Shaping a nanobody against a Collimonas universal stress protein

The starting design was a 125-residue nanobody that sat against a universal stress family protein from Collimonas, using all three of its CDR loops and part of its framework. Every structure and every effect on binding described here was computed, and none was measured. Residues are numbered sequentially along each chain, without an antibody numbering scheme.

Target sequence: MLKRILVAIDGSELGNNALRHGCALAKEQGCEIRALYINVDPFLAFPLLGVVYFQREQMLQAAAEQAAGVRAVALKVFDAFELRGDVQILDLQEKGKRVADLIREVSSRWNASVVVMGSHGLQGMQRLMLGSVAEHFLRIADCPVLIMKS

Starting nanobody: EVQLQASGGGFVQPGGSLRLSCAASGYTFSGDDVGWFRQAPGKEREFVSAIITLNRDFTYYADSVKGRFTISRDNSKNTVYLQMNSLRAEDTATYYCAPLDPDGDNTIESLAKYWGQGTQVTVSS

Predicted starting complex, target first:
């Protein structure tokens, strides 16, 4: 029996669609739902860019604005399904940790019954089978995973 | 088969200019992060420039090209450009473009699968 559905979102249309499917399942089963967004420090993600410090504040502000937009979309999706879902935003600022590691930590601490995610993120890389987050998470997940391809 | 094709290279005199283009055949990559890299004979491949898109575009340059090169994006043509001005002999290299993944490993080795053939830039008098 499903008790808690964790949906990893990233602002992509595929991630938003994964959230809609997660919401449909939560509505049908009467279970709790949480949307999780991992806000990656841009300078942690792109170490080759470490020499351009004068843009750091602007880029961090843009990342914060993007996270706020992702939250707003997730809340609208919850409202459309008449659900009281939780939106959690976590900052990834730790070297050596990846997005999938944080998703696993949240899913484990929250005792998620299933994690729902898109097969790839914002990068519209043509014909990639799985994005790096989904590929990594499938290797480390400790619960069922639902991968949305569309 | 996901490759970004770099084009627009050629022969140019020192002080000259070239504009390189980066596009994916049959694929729309508007909003993707893109990096430019180059490799001179006998040297390792090195970072040149990147455009990173969040809610707006941010541009980055290696110190060796800053002030001379400009990266830009034209979404109407689904293309990223590298405008190279004030070219020097040491800019002679094969130039490559690749998509960048904020959640992935963006090392030279991991990006190699995206390079394609690259485009040759030769700067000599």
């Amino acid at each position: 029996m499903l008790k808690r559905i964790l949906v990893a979102i990233d602002g992509s249309e595929l991630g938003n669609n994964a959230l809609r499917h997660g919401c449909a399942l939560a509505k049908e089963q009467g279970c709790e739902i949480r949307a999780l967004y991992i806000n990656v420090d841009p300078f942690l993600a792109f170490p080759l860019l470490g020499v351009v410090y004068f843009q750091r504040e602007q880029m961090l502000q843009a990342a914060a604005e993007q996270a706020a937009g992702v939250r707003a979309v997730a809340l609208k999706v919850f409202d459309a399904f008449e659900l009281r879902g939780d939106v959690q935003i976590l900052d990834l600022q730790e070297k050596g940790k990846r997005v999938a590691d944080l998703i696993r930590e949240v899913s484990s601490r929250w005792n998620a019954s299933v994690v729902v995610m898109g097969s790839h993120g914002l990068q519209g890389m043509q014909r990639l089978m799985l994005g790096s987050v989904a590929e990594h998470f499938l290797r480390i997940a400790d619960c069922p995973v639902l991968i949305m391809k569309s | 088969e996901v490759q970004l094709q770099a084009s627009g290279g050629g022969f140019v005199q020192p002080g000259g200019s070239l504009r390189l283009s980066c596009a994916a055949s049959g694929y729309t990559f508007s909003g993707d992060d893109v990096g430019w890299f180059r490799q001179a004979p006998g040297k390792e491949r090195e970072f040149v420039s990147a455009i990173i898109t969040l809610n707006r575009d941010f541009t980055y340059y290696a110190d060796s090209v800053k002030g001379r090169f400009t990266i830009s994006r034209d979404n109407s043509k689904n293309t990223v450009y590298l405008q190279m001005n004030s070219l020097r002999a040491e800019d002679t290299a094969t130039y490559y473009c690749a998509p960048l993944d904020p959640d992935g490993d963006n090392t030279i080795e991991s990006l190699a699968k995206y390079w394609g053939q690259g485009t040759q830039v030769t700067v000599s008098s």

The nanobody's CDR2 lay along the target helix bearing Gln58, Met59, Ala62 and Glu65. Its framework residues Phe37 and Phe47 met a greasy stretch that included the target's Phe46, Leu48 and Leu49. CDR1 touched the target loop from Gln123 to Met125, while CDR3 reached from Phe46 across to Arg98 and Val99. This design served as the current lead until another outranked it.

The first design changed tyrosine 27 to valine and arginine 56 to tyrosine. Predicted affinity fell. Tyr27 had rested on the target's Met125 and hydrogen-bonded to its backbone, while Arg56 had formed a salt bridge with the target's Glu65. Valine has no hydroxyl and tyrosine no positive charge, so either loss may have mattered. No reliable pose emerged to show new contacts.

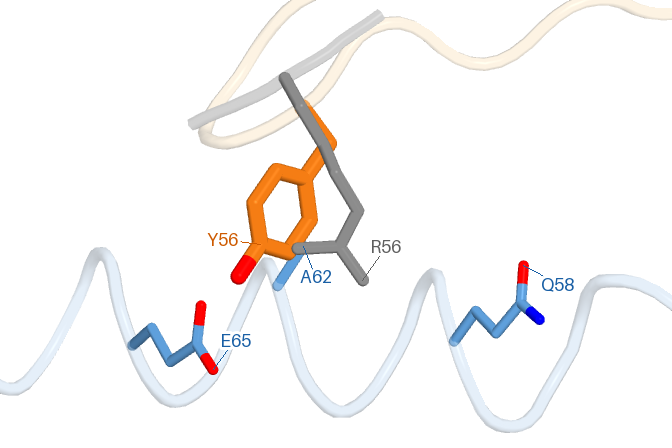
Arginine 56 to tyrosine, laid onto the earlier pose near target Gln58, Ala62 and Glu65, with the old side chain gray, the new one orange and the target blue. Dashes in these pictures mark polar contacts in a single prediction; the description keeps to bonds found in a majority of the models.

The second design changed proline 99 to tryptophan, leucine 100 to aspartate, glycine 104 to aspartate and asparagine 106 to leucine. It ranked lower, with its placement uncertain. Pro99 had touched the target's Met125, Leu100 and Asn106 had met its Phe46, and Gly104 had only grazed the surface. Putting a charge beside an aromatic ring may have been costly, as may replacing the proline and glycine that helped shape CDR3.

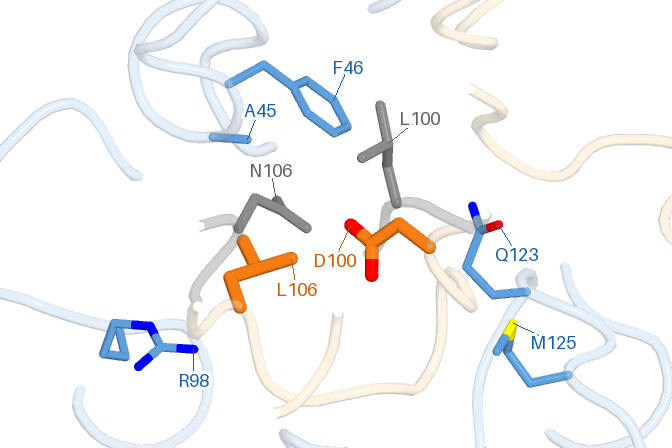
Asparagine 106 to leucine and leucine 100 to aspartate, laid onto the earlier pose near target Ala45, Phe46 and Gln123.

Swapping tyrosine 27 to lysine and leucine 54 to phenylalanine gave a design that came out behind in the prediction. Leu54 had nestled against the target's Met59, Ala62 and Ala63, where a rigid ring might have been too bulky. Tyr27 was also gone from the target's Met125, however, and the model gave no dependable pose.

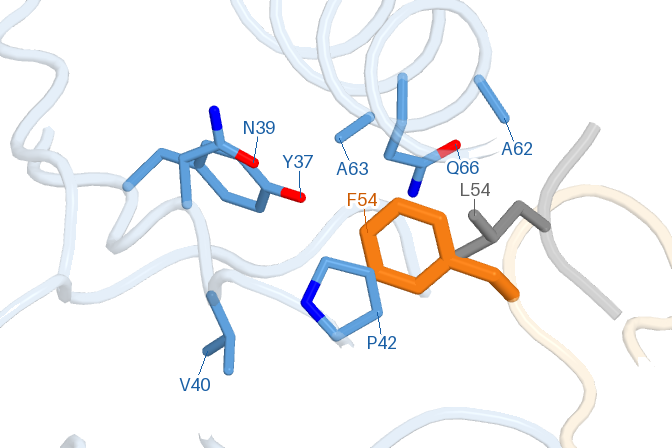
Leucine 54 to phenylalanine among target residues including Pro42, Ala62 and Ala63.

The next design combined asparagine 55 to phenylalanine, arginine 56 to valine, leucine 100 to glutamine and asparagine 106 to methionine. The modelled interface deteriorated. Asn55 and Arg56 had both bonded to the target's Glu65, and their nonpolar replacements could offer that carboxylate no partner. The other swaps altered residues lying on the target's Phe46, so this poorly defined complex had several possible causes.

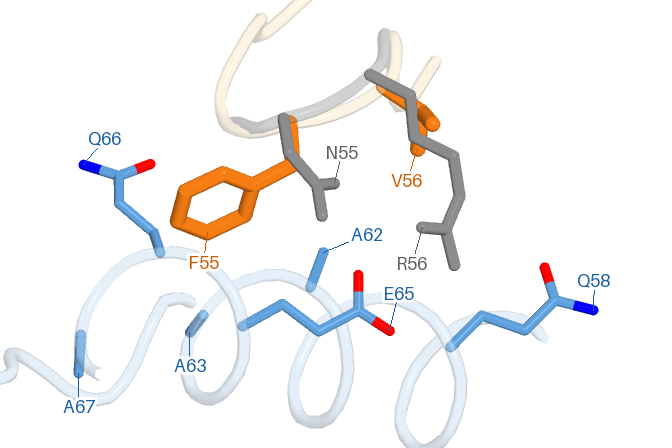
Asparagine 55 to phenylalanine and arginine 56 to valine, laid onto the earlier pose near target Gln58, Ala62 and Glu65.

With threonine 28 to leucine and aspartate 103 to phenylalanine, predicted affinity fell. Thr28 had only brushed the target's Gly124, whereas Asp103 had lain against its Val99 and Val133 and made a backbone hydrogen bond with its Arg98. A large ring may have disturbed that fit, although the model could not place the variant with confidence.

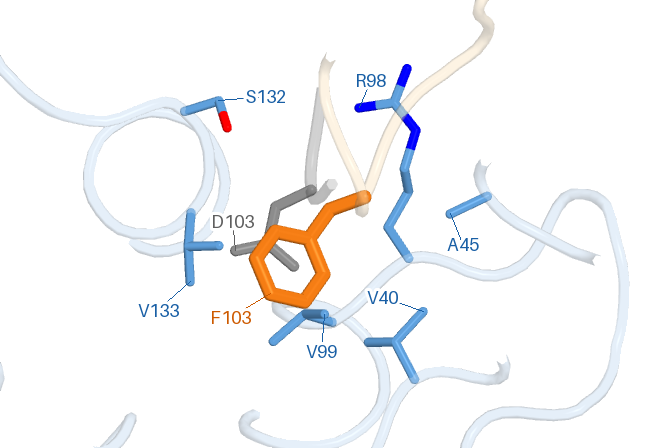
Aspartate 103 to phenylalanine near target Arg98, Val99 and Val133.

A single swap, phenylalanine 58 to leucine, ranked lower. The ring had covered the target's Gln58, Met59 and Ala62, and without it the model found no convincing pose. Leucine is also hydrophobic, which suggested that this stretch of helix needed the breadth or flatness of an aromatic side chain.

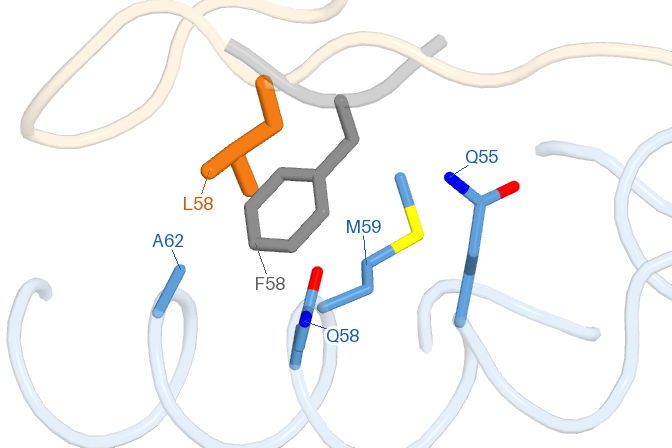
Phenylalanine 58 to leucine beside target Gln58, Met59 and Ala62.

Another design changed tyrosine 27 to glutamate, asparagine 55 to tyrosine, aspartate 103 to serine and aspartate 105 to glutamate. It came out behind in the prediction and had no trustworthy pose. The swaps removed the ring that lay on the target's Met125 and the amide that bonded to its Glu65, and altered two acids near its Arg98. Their separate effects could not be told apart.

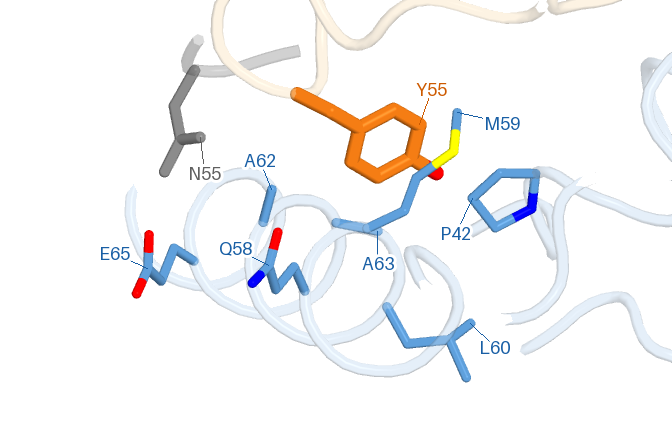
Asparagine 55 to tyrosine, laid onto the earlier pose near target Met59, Ala62 and Glu65.

When leucine 54 to arginine was tried alone, the modelled interface deteriorated and the pose became uncertain. The target's Met59, Ala62 and Ala63 had given leucine nonpolar surroundings. A long, charged side chain was probably hard to bury there.

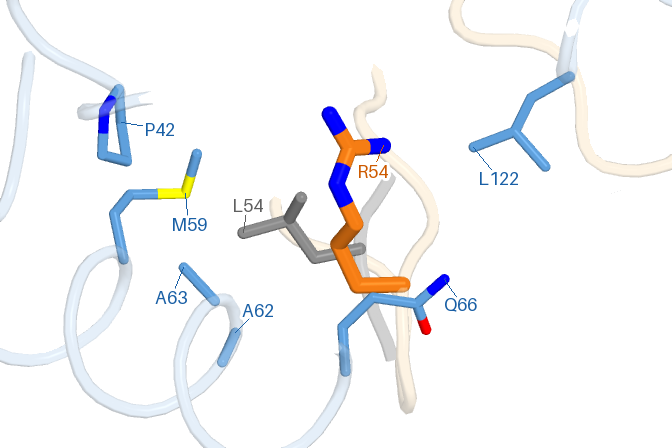
Leucine 54 to arginine near target Pro42, Met59, Ala62 and Ala63.

The following design changed tyrosine 27 to leucine, aspartate 32 to phenylalanine, alanine 50 to methionine and asparagine 106 to tryptophan. Predicted affinity rose, and it became the current lead with all four swaps carried forward. Ala50 had scarcely reached the target's Leu49, but Met50 pressed on its Phe46. Trp106 gave up asparagine's hydrogen bond to the backbone of the target's Ala45 and spread over Ala45, Phe46 and Leu49.

In CDR1, Leu27 lay against the target's Met125 and Arg127, and Phe32 against its Gln123, each without its predecessor's hydrogen bond. The pose shifted, bringing the framework's Phe47 onto the target's Val51. Fuller burial of nonpolar surface plausibly outweighed the lost bonds, but no single swap could be credited.

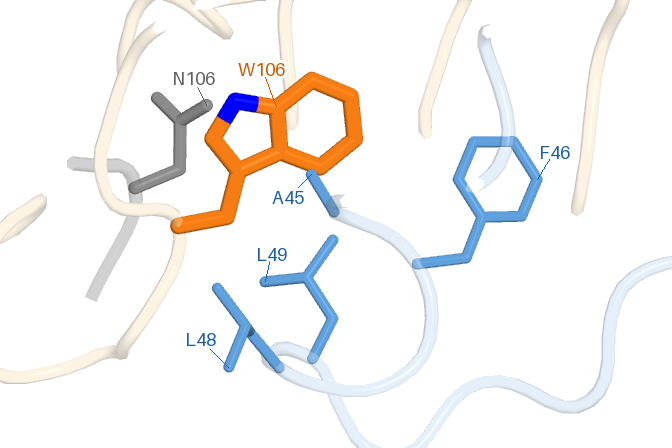
Asparagine 106 to tryptophan beside target Ala45, Phe46, Leu48 and Leu49.

On this new background, phenylalanine 58 to isoleucine ranked far lower. The ring had spanned the target's Gln55, Gln58, Met59 and Ala62, while the isoleucine variant could not be reliably placed. Together with the leucine result, this suggested that a smaller, branched side chain could not stand in for the ring.

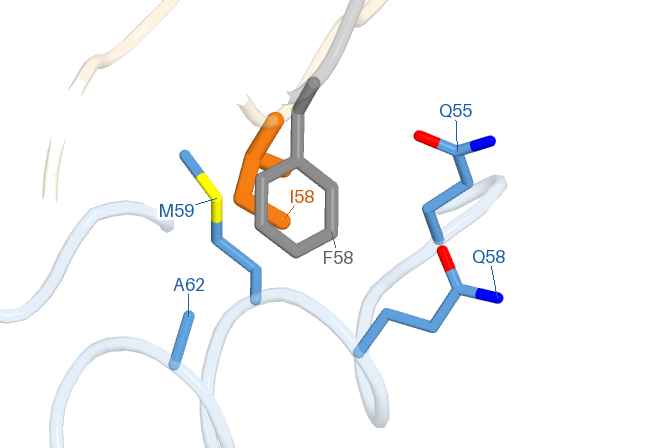
Phenylalanine 58 to isoleucine beside target Gln55, Gln58, Met59 and Ala62.

Changing tryptophan 106 to phenylalanine left predicted affinity about level, and the current lead was kept. The smaller ring held the target's Ala45 but lost Phe46 and Leu49. The pose moved, and the nanobody's Asp103 lost a salt bridge it had formed with the target's Arg98. These losses did not explain the even outcome, which suggested that either ring could serve.

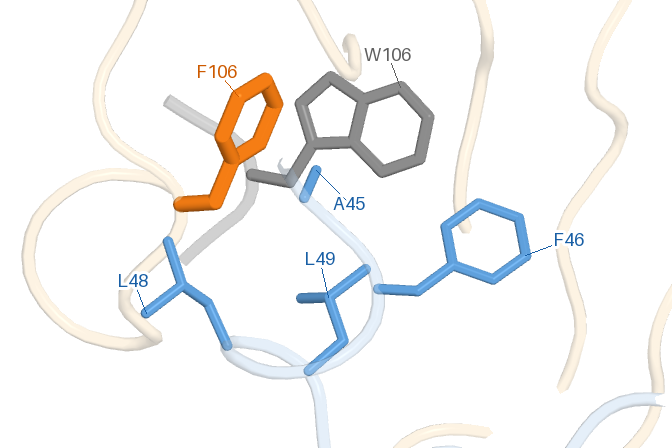
Tryptophan 106 to phenylalanine near target Ala45, Phe46, Leu48 and Leu49.

A design with glycine 26 to tyrosine, leucine 27 to isoleucine, asparagine 55 to lysine and aspartate 103 to valine came out behind in the prediction. Val103 met the target's Val40, Leu92 and Val99, but gave up the salt bridge to Arg98 and the hydrogen bonds to Arg98 and Val99. Lys55 stayed on the target's Ala62 without bonding to Glu65, despite its opposite charge. Tyr26 and Ile27 only skimmed the target, where Leu27 had been in close contact. The added nonpolar contacts apparently did not repay the combined losses.

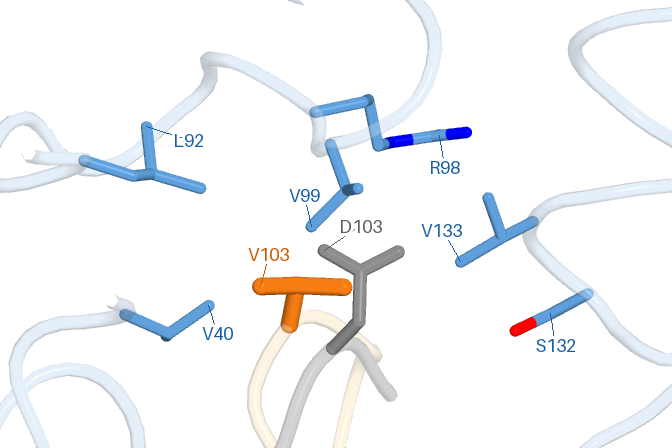
Aspartate 103 to valine among target Val40, Leu92, Arg98 and Val99.

After the lone swap of threonine 107 to valine, predicted affinity fell sharply and no credible pose remained. Thr107 had rested on the target's Leu48, a contact that valine might have been expected to suit. The two side chains are nearly the same shape, so the hydroxyl may have helped hold CDR3 in place, although the target contacts offered no explanation.

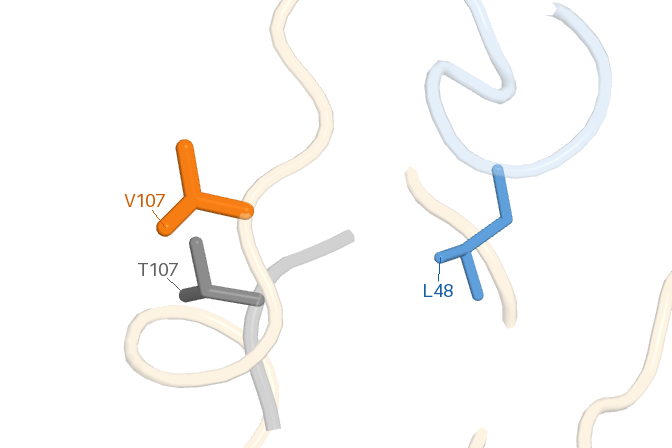
Threonine 107 to valine next to target Leu48.

Leucine 54 to isoleucine together with threonine 59 to tyrosine ranked higher, and both passed into the current lead. Ile54 kept leucine's contacts with the target's Met59, Ala62 and Ala63 and added Pro42. Tyr59, like the threonine before it, lay only at the fringe of the target's Gln55. The nanobody's Val2 and Phe29 lost contact with the target's Met125. A snugger fit at position 54 was a plausible explanation, though that swap was not tested alone.

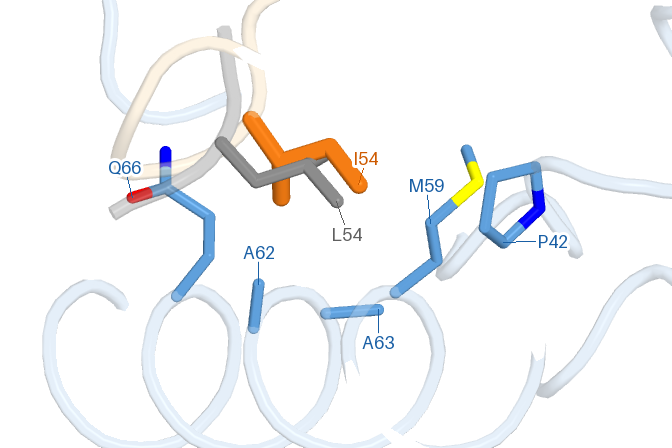
Leucine 54 to isoleucine near target Pro42, Met59, Ala62 and Ala63.

With aspartate 33 to asparagine, the modelled interface improved, and this design became the current lead. Neither side chain held a steady contact with the target on this background, but the nanobody's Trp106 now also reached the target's Leu48. The effect seemed indirect, perhaps because removing a charge near a nonpolar interface let the surrounding loops settle.

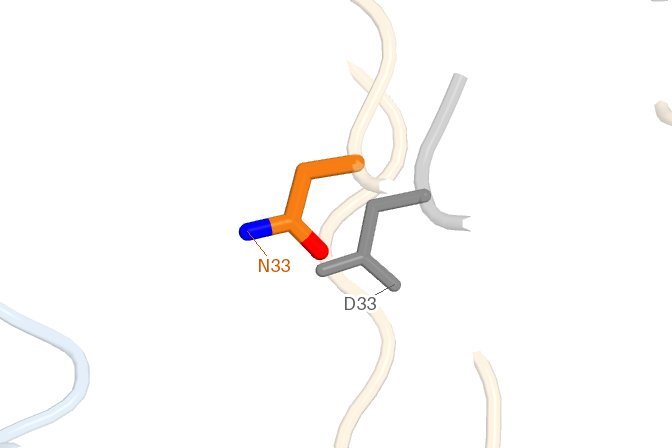
Aspartate 33 to asparagine, with no target residue close enough to be drawn.

That design was the best overall. It ranked far higher than the start, although its predicted interface was only moderately confident. It carried Leu27, Phe32, Asn33, Met50, Ile54, Tyr59 and Trp106.

Final nanobody: EVQLQASGGGFVQPGGSLRLSCAASGLTFSGFNVGWFRQAPGKEREFVSMIITINRDFYYYADSVKGRFTISRDNSKNTVYLQMNSLRAEDTATYYCAPLDPDGDWTIESLAKYWGQGTQVTVSS

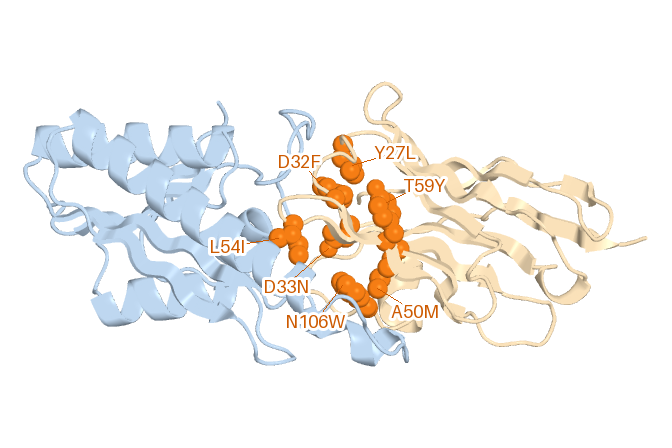
The final complex, with the target pale blue, the nanobody pale orange and the side chains that differ from the start shown as orange spheres.

Against this target, the predictions favored broad nonpolar cover of the patch from Ala45 to Val51, supplied by the nanobody's Phe37, Phe47, Met50, Ile52 and an aromatic ring at 106. Along the target helix around Met59 and Ala62, they favored phenylalanine at nanobody position 58 and a branched aliphatic residue at 54. In CDR1, Phe32 ended up covering the target's Met125.

The favored designs also kept a polar rim, with the nanobody's Asn55 facing the target's Glu65 and its Asp103 facing Arg98, although those positions were only ever changed alongside others. The clearest things to avoid, each tested alone in the predictions, were leucine or isoleucine at nanobody position 58, arginine at 54 and valine in place of Thr107. At position 33, the predictions preferred a neutral amide to an acid.